# Editing a helical minibinder against a bacterial PIN domain protein

This site posed the problem of covering exposed methionines and aromatic rings that lie among charged side chains. A binder had to bury the greasy groups while leaving their charged neighbours either solvated or paired. The target was a bacterial PIN domain-containing protein, and the binder was a 66-residue pair of helices.

Target sequence: MIKVYFDNCVYNRPFDDQGNERVLIEARAFYIILKWIEDGKITSINSDALEYENGMTPDPDRRIRIKTYLAMTKAHAKFSESLAERAKEIVGLGMRGMDAVHIAMAEHENAEYFVTCDDGIIKRAKEFSEMLRVKVCSILKFLEEVMQYGEDN

Starting binder: MSEEERLIEEIREELREAYEDFVRALGSGTPEEWVKAFNDWMSFADLAEAMIEALEELRRERERRR

The predicted pose of the binder on its target:
């Protein structure tokens, strides 16, 4: 069973400006992935960071909808001193602080994939891939991997 | 803007400030300082959620009567 952690920007993609072609494609891909989670074919992971960042969203429709996506998760990473220590190590590799917190959350729950819309996170993670415990990739790359795994392979 | 809506906006502004304090702490500081700042944000967020829900219920009740 593939375990995946989605960055907050991924959860927000369906509510971003769909007039942007990349946003539209990524939102469509995320909806396909959500159906796989609902069907139990892959497992998503929640965290304190995801919950409290979503709680700050002022649009109640967006906030509530993302909360339902977070309710589909099977695990929840809590922020702790040991998690903060790991996040600080990841910052030391060159990741920004909040991105490092999210990655540490994913590692804590033994996620295989950390999925993000941020090309900067993907680029930095590629430089340190041997030192991270998760594979960092885009929504489209993750969909590619899942379709190969879950369909015929 | 109703009184409930104004209070909700004030609570959300304070919540944003607590989050920004946590994010600033991530730029420097020790893991202990990060945990404290996160706990402060998390504690206020839990309280804010409860207060906003109560204010939303009061606004819905007033609209229902009117």

Nothing was measured at the bench; all structures and binding outcomes were computed. Each design was made from, and compared with, the best so far, called the incumbent.

## Around the target's Met56 and Pro58

Computationally, design 1, p.Arg12Gln/p.Pro31Gln/p.Ala45Ile, bound far less favourably than the starting binder. In the binder's first helix, Arg12 had sat near the like charge of target Arg63. In its second, Pro31 had touched target Ala84, Glu85 and Lys88, and Ala45 had rested on target Tyr52. Glutamine removed the charge at 12, but isoleucine may have crowded the tyrosine. No reliable complex emerged to test that idea.

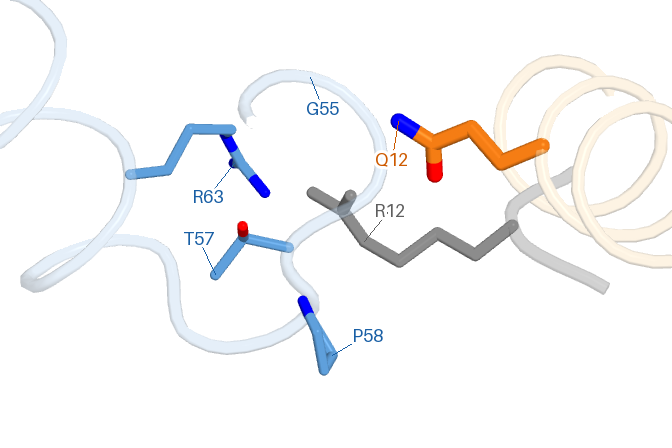
The p.Arg12Gln edit near target Pro58 and Arg63, with the old side chain gray, the new one orange and target residues blue. In every panel, a dashed line is a polar contact in that particular model; only those that persist from model to model count as bonds in the text.

Predicted binding with design 2, p.Arg12Phe/p.Leu15Met, worsened sharply. Phenylalanine replaced the charge at 12 with a ring, and flexible methionine replaced the first-helix leucine lying against target Met56. Both seemed chemically reasonable beside a nonpolar patch, but the binder's placement became uncertain.

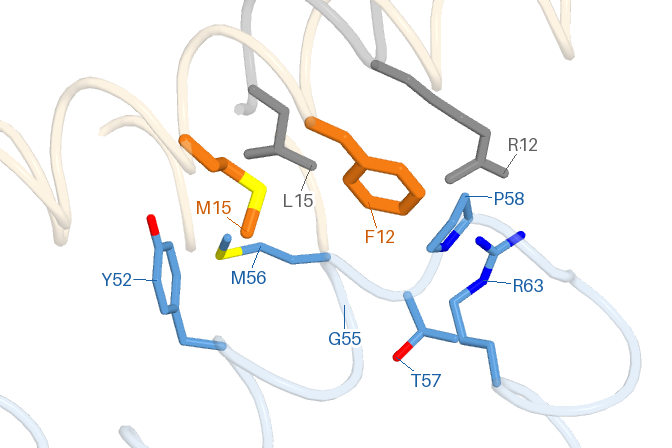
The p.Arg12Phe/p.Leu15Met edits with target Met56, Pro58 and Arg63.

The predicted change in binding for design 3, p.Arg12Phe alone, was a large decrease, again without a dependable binding mode. Removing the like charge near target Arg63 was therefore not sufficient on the starting binder.

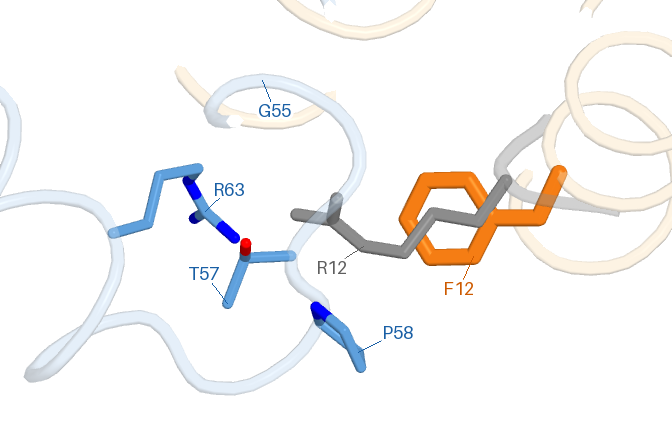
The p.Arg12Phe variant laid onto the earlier design's pose, beside target Thr57, Pro58 and Arg63.

## The aromatic centre

In the model, design 4, p.Phe22Tyr/p.Trp41Ala, seemed to bind much less strongly than the incumbent. Binder Phe22, in the first helix, had met target Phe79 and Met98, while Trp41, in the second, had covered target Tyr52, Glu53 and Met56. No convincing complex formed. Burying a hydroxyl or losing the broad indole ring could each have been responsible.

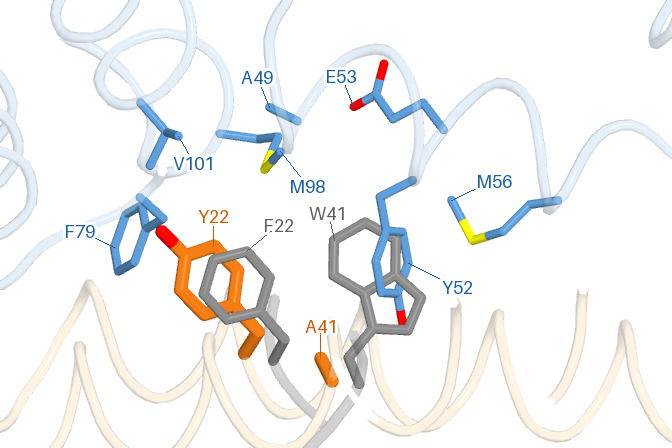
The p.Phe22Tyr/p.Trp41Ala edits among target Tyr52, Met56, Phe79 and Met98.

For design 5, p.Leu15Ser/p.Leu26Val/p.Trp41Tyr, binding was expected to be far weaker. All three side chains shrank, including the first-helix leucine that had lain on target Gly97, Met98 and Val101. The new contacts could not be trusted, but serine and tyrosine plausibly left target Met56 poorly covered.

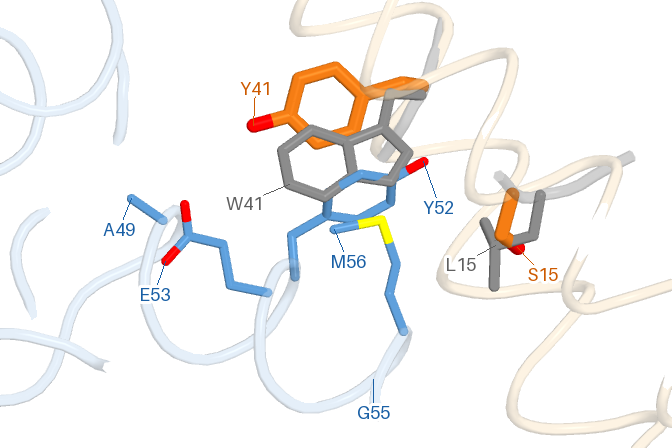
The p.Trp41Tyr and p.Leu15Ser edits around target Tyr52, Glu53 and Met56.

Design 6, p.Leu15Met/p.Val35Ala/p.Trp41Tyr, was computed to bind far less favourably and also lacked a credible placement. Position 15 stayed nonpolar, but alanine shortened the second-helix valine that had touched target Phe79 and Glu81. Every replacement of binder Trp41 had accompanied a large predicted loss, though none was made alone. The starting binder remained the incumbent.

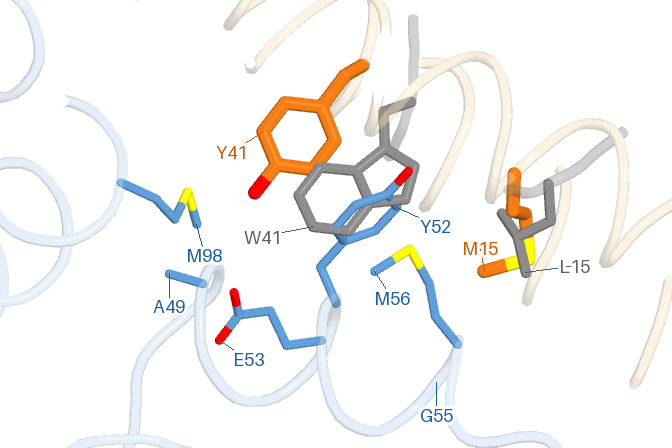
The p.Trp41Tyr and p.Leu15Met edits near target Tyr52, Met56 and Met98.

## The two ends of the interface

Modelled binding with design 7, p.Pro31Val/p.Met42Lys/p.Phe44Tyr, improved greatly, making it the incumbent. Valine at the start of the second helix kept proline's contacts with target Ala84 and Glu85 but not Lys88. Binder Lys42 lay on target Tyr52 as methionine had, presumably using its hydrocarbon stem, and position 44 made no lasting target contact before or after. Binder Val35 lost touch with target Phe79. These contacts did not explain the gain, and no edit could be credited individually.

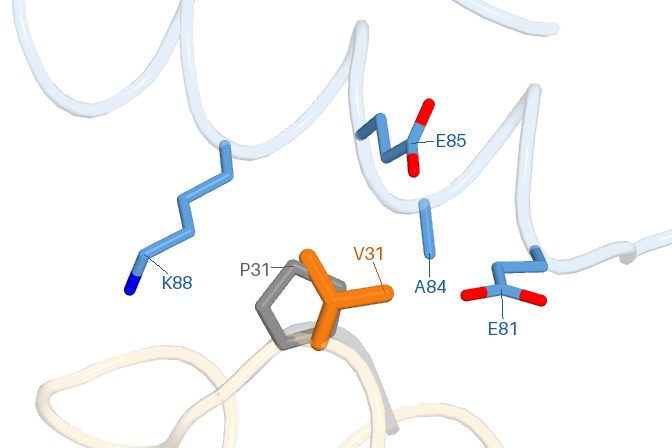
The p.Pro31Val edit facing target Glu81, Ala84, Glu85 and Lys88.

For design 8, p.Arg12Phe on this new background, the predicted change in binding was an increase, and the edit was carried forward. Binder Arg12 had touched target Pro58 while sitting near Arg63. The ring spread across target Met56, Thr57 and Pro58, and binder Glu56 gained a salt bridge to target Arg63. Added burial and charge pairing probably helped. Given design 3, that benefit apparently depended on the edits from design 7.

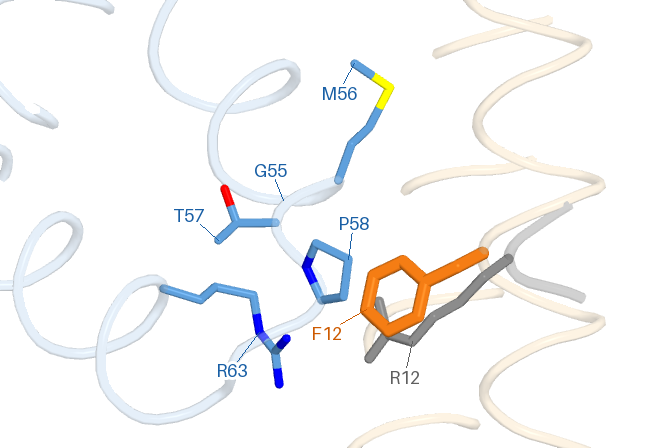
The p.Arg12Phe edit with target Met56, Thr57, Pro58 and Arg63.

Design 9, p.Leu15Tyr/p.Tyr19Phe/p.Val31Leu, seemed in the prediction to bind much less strongly. Binder Tyr19, in the first helix, had touched target Met56 and Met98 and hydrogen-bonded to Glu53, a bond phenylalanine's side chain could not make. The other edits added bulk beside target Met56 and beside Glu81, Ala84 and Glu85. Without a reliable complex, lost bonding and crowding could not be distinguished.

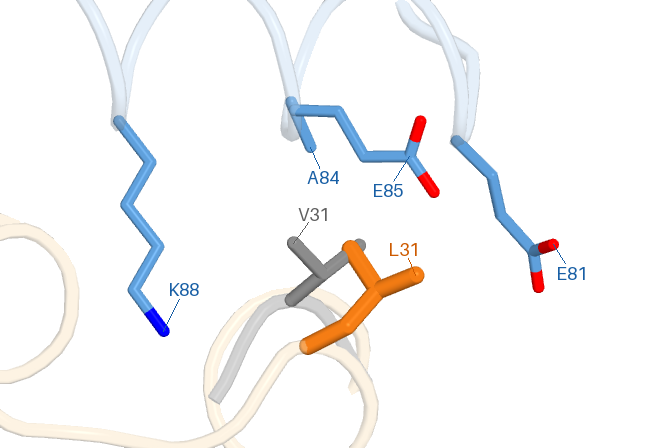
The p.Val31Leu edit near target Glu81, Ala84 and Glu85.

## Along the edges of the interface

For design 10, p.Leu15Met, expected binding was on par with the incumbent's. Methionine kept leucine's contact with target Met56 and also reached Gly55. Either medium-sized nonpolar chain apparently served here, and leucine was retained.

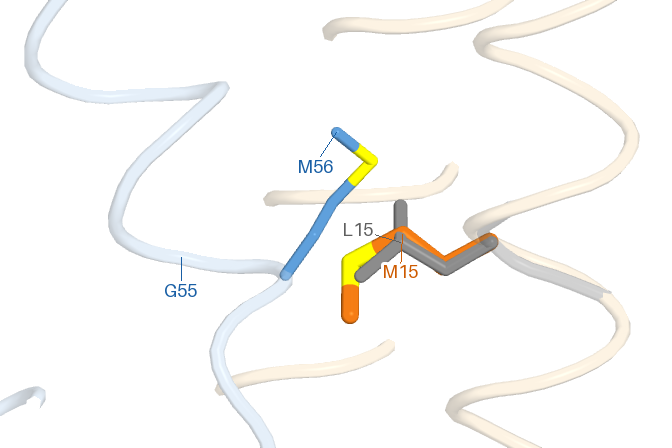
The p.Leu15Met edit beside target Gly55 and Met56.

Computationally, design 11, p.Gly27Glu, bound comparably to the incumbent and was not kept. Neither residue at this end of the first helix made a persistent target contact, so the added charge probably faced solvent. Binder Val31 lost its contact with target Glu81 at no evident cost.

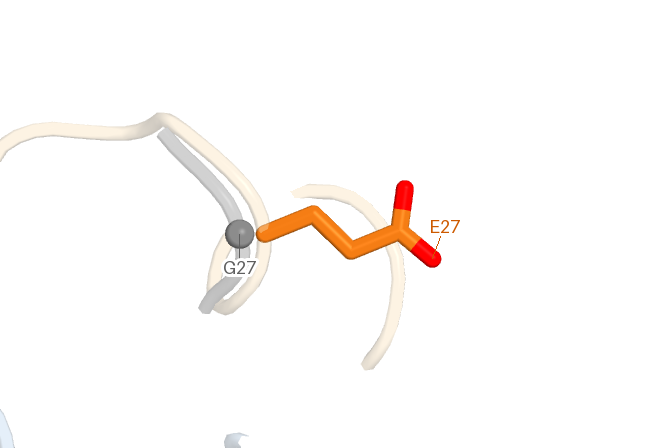
The p.Gly27Glu edit, with no target residue close enough to be drawn.

Predicted binding with design 12, p.Trp34Tyr, worsened markedly. The second-helix tryptophan had lain against target Ala84, Ala87 and Lys88, and the variant had no trustworthy placement. Tyrosine's hydroxyl or ring shape may have suited this largely hydrocarbon surface poorly.

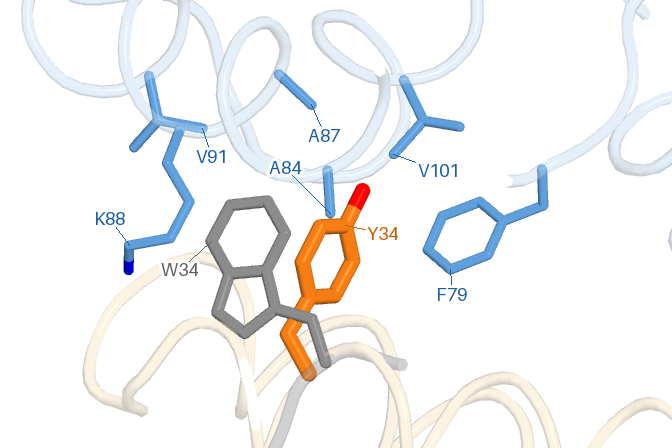
The p.Trp34Tyr edit near target Ala84, Ala87 and Lys88.

The computed change in binding for design 13, p.Phe12Val/p.Asp46Ser/p.Glu56Ile, was a large decrease. Valine offered less cover for target Met56, Thr57 and Pro58. The second helix also lost two carboxylates: Asp46 had hydrogen-bonded to target Tyr52, and Glu56 had paired with target Arg63. Any of these losses might have mattered, and no dependable complex was obtained.

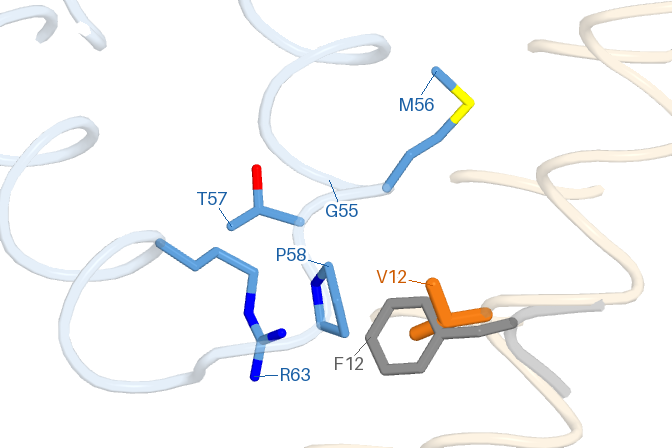
The p.Phe12Val edit with target Met56, Thr57, Pro58 and Arg63.

Design 14, p.Asn39Ala, seemed in the model to bind about as strongly as the incumbent. Neither side chain at this second-helix position engaged the target consistently, suggesting that the amide was dispensable. The contact between binder Val31 and target Glu81 lapsed here too, and design 8 stayed in place.

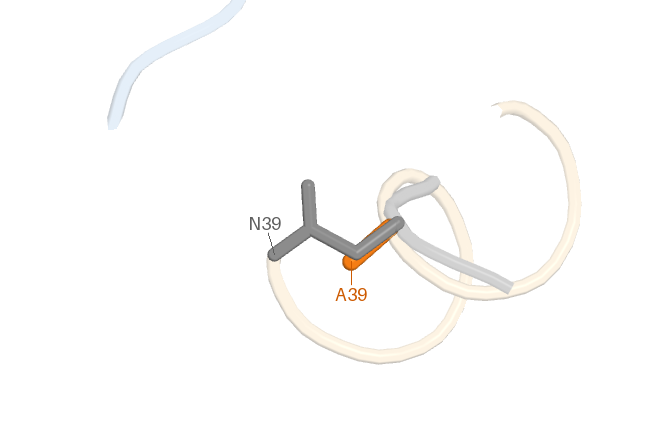
The p.Asn39Ala edit, too far from the target for any of its residues to be drawn.

## Around the target's Lys88 and Val101

For design 15, p.Ala18Leu/p.Trp34Val, binding was expected to be stronger, and it became the incumbent. Binder Val34 kept contact with target Ala84 and Lys88 but gave up Ala87. Position 18, in the first helix, had no stable target contact either way. Binder Phe22 now reached target Val101, and the backbone of binder Leu26 hydrogen-bonded to target Lys88, while Leu26 lost Met98 and binder Val31 lost Ala84.

Compact, nonpolar valine may have let this end settle differently, where tyrosine would have retained bulk and added a hydroxyl. Leu18 may instead have helped packing within the binder; the edits were not separated.

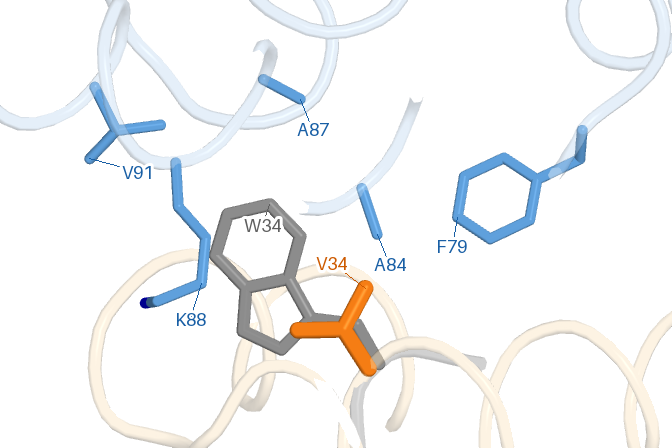
The p.Trp34Val edit facing target Ala84, Ala87 and Lys88.

Design 16, p.Leu26Val, was computed to bind comparably to the incumbent and was not adopted. Valine preserved the contacts with target Gly97 and Val101 and the hydrogen bond to Lys88, which required only the backbone. Binder Trp41 also reached target Met98, without a clear benefit.

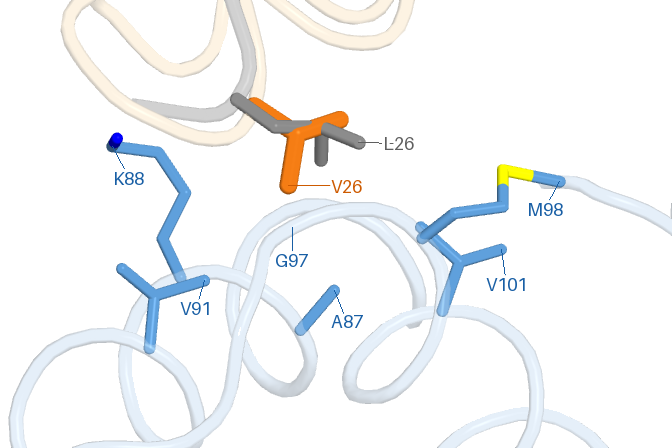
The p.Leu26Val edit with target Lys88, Gly97 and Val101.

Predicted binding with design 17, p.Leu26Val/p.Arg66Gln, held, leaving the incumbent unchanged. Binder Val26 behaved as before. The C-terminal residue made no sustained target contact as arginine or glutamine, so its charge probably mattered little.

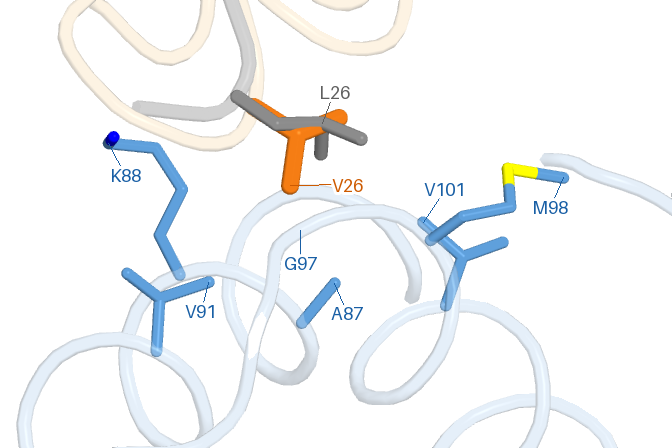
The p.Leu26Val edit near target Lys88, Gly97, Met98 and Val101.

For design 18, p.Arg24Glu/p.Leu26Val, there was essentially no predicted change in binding, and neither edit was kept. Binder Val26 again preserved leucine's contacts, and Trp41 reached target Met98. The charge reversal at first-helix position 24 was presumably tolerated because neither side chain steadily met the target.

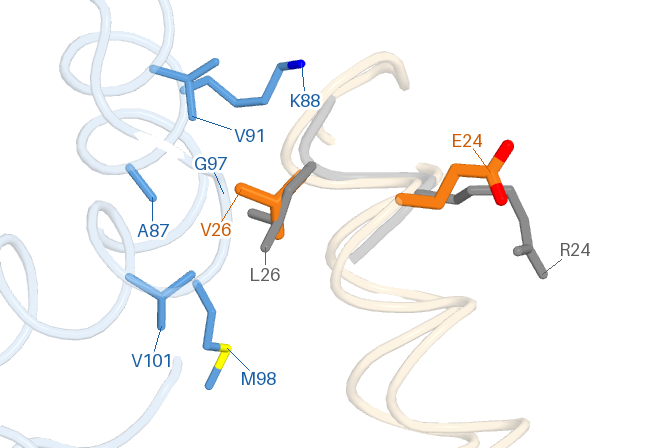
The p.Leu26Val/p.Arg24Glu edits, with target Lys88, Gly97 and Val101.

## The complete interface

The overall best was design 15, carrying p.Arg12Phe/p.Ala18Leu/p.Pro31Val/p.Trp34Val/p.Met42Lys/p.Phe44Tyr. It had a confidently modelled interface and was predicted to bind far better than the starting binder.

Final binder: MSEEERLIEEIFEELRELYEDFVRALGSGTVEEVVKAFNDWKSYADLAEAMIEALEELRRERERRR

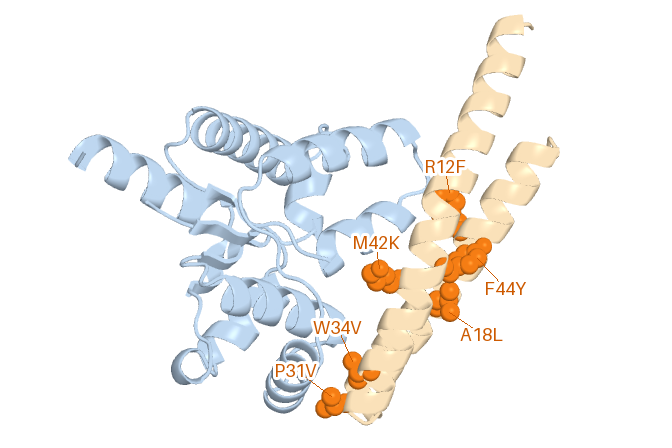
The final complex, with the target pale blue, the binder pale orange and side chains that differ from the start as orange spheres.

## What the target wanted from a binder

The predictions favoured nonpolar cover over target Met56 and Pro58: leucine or methionine at binder position 15, and phenylalanine at 12 once Val31, Lys42 and Tyr44 were present. Binder Tyr19, Phe22, Phe38 and Trp41 formed an aromatic centre over target Tyr52, Met56, Phe79 and Met98, although none was edited alone. Near target Lys88 and Val101, leucine or valine served at 26, and the best design had valine at 31 and at 34, the latter introduced with Leu18.

Its polar links joined binder Tyr19 to target Glu53, binder Asp46 to target Tyr52, binder Glu56 to target Arg63, and the binder backbone at 26 and 29 to target Lys88. The predictions argued against tyrosine at 34 and, less directly, against shrinking Trp41 or removing those polar side chains. Edits at 24, 27, 39 and 66 offered no predicted gain.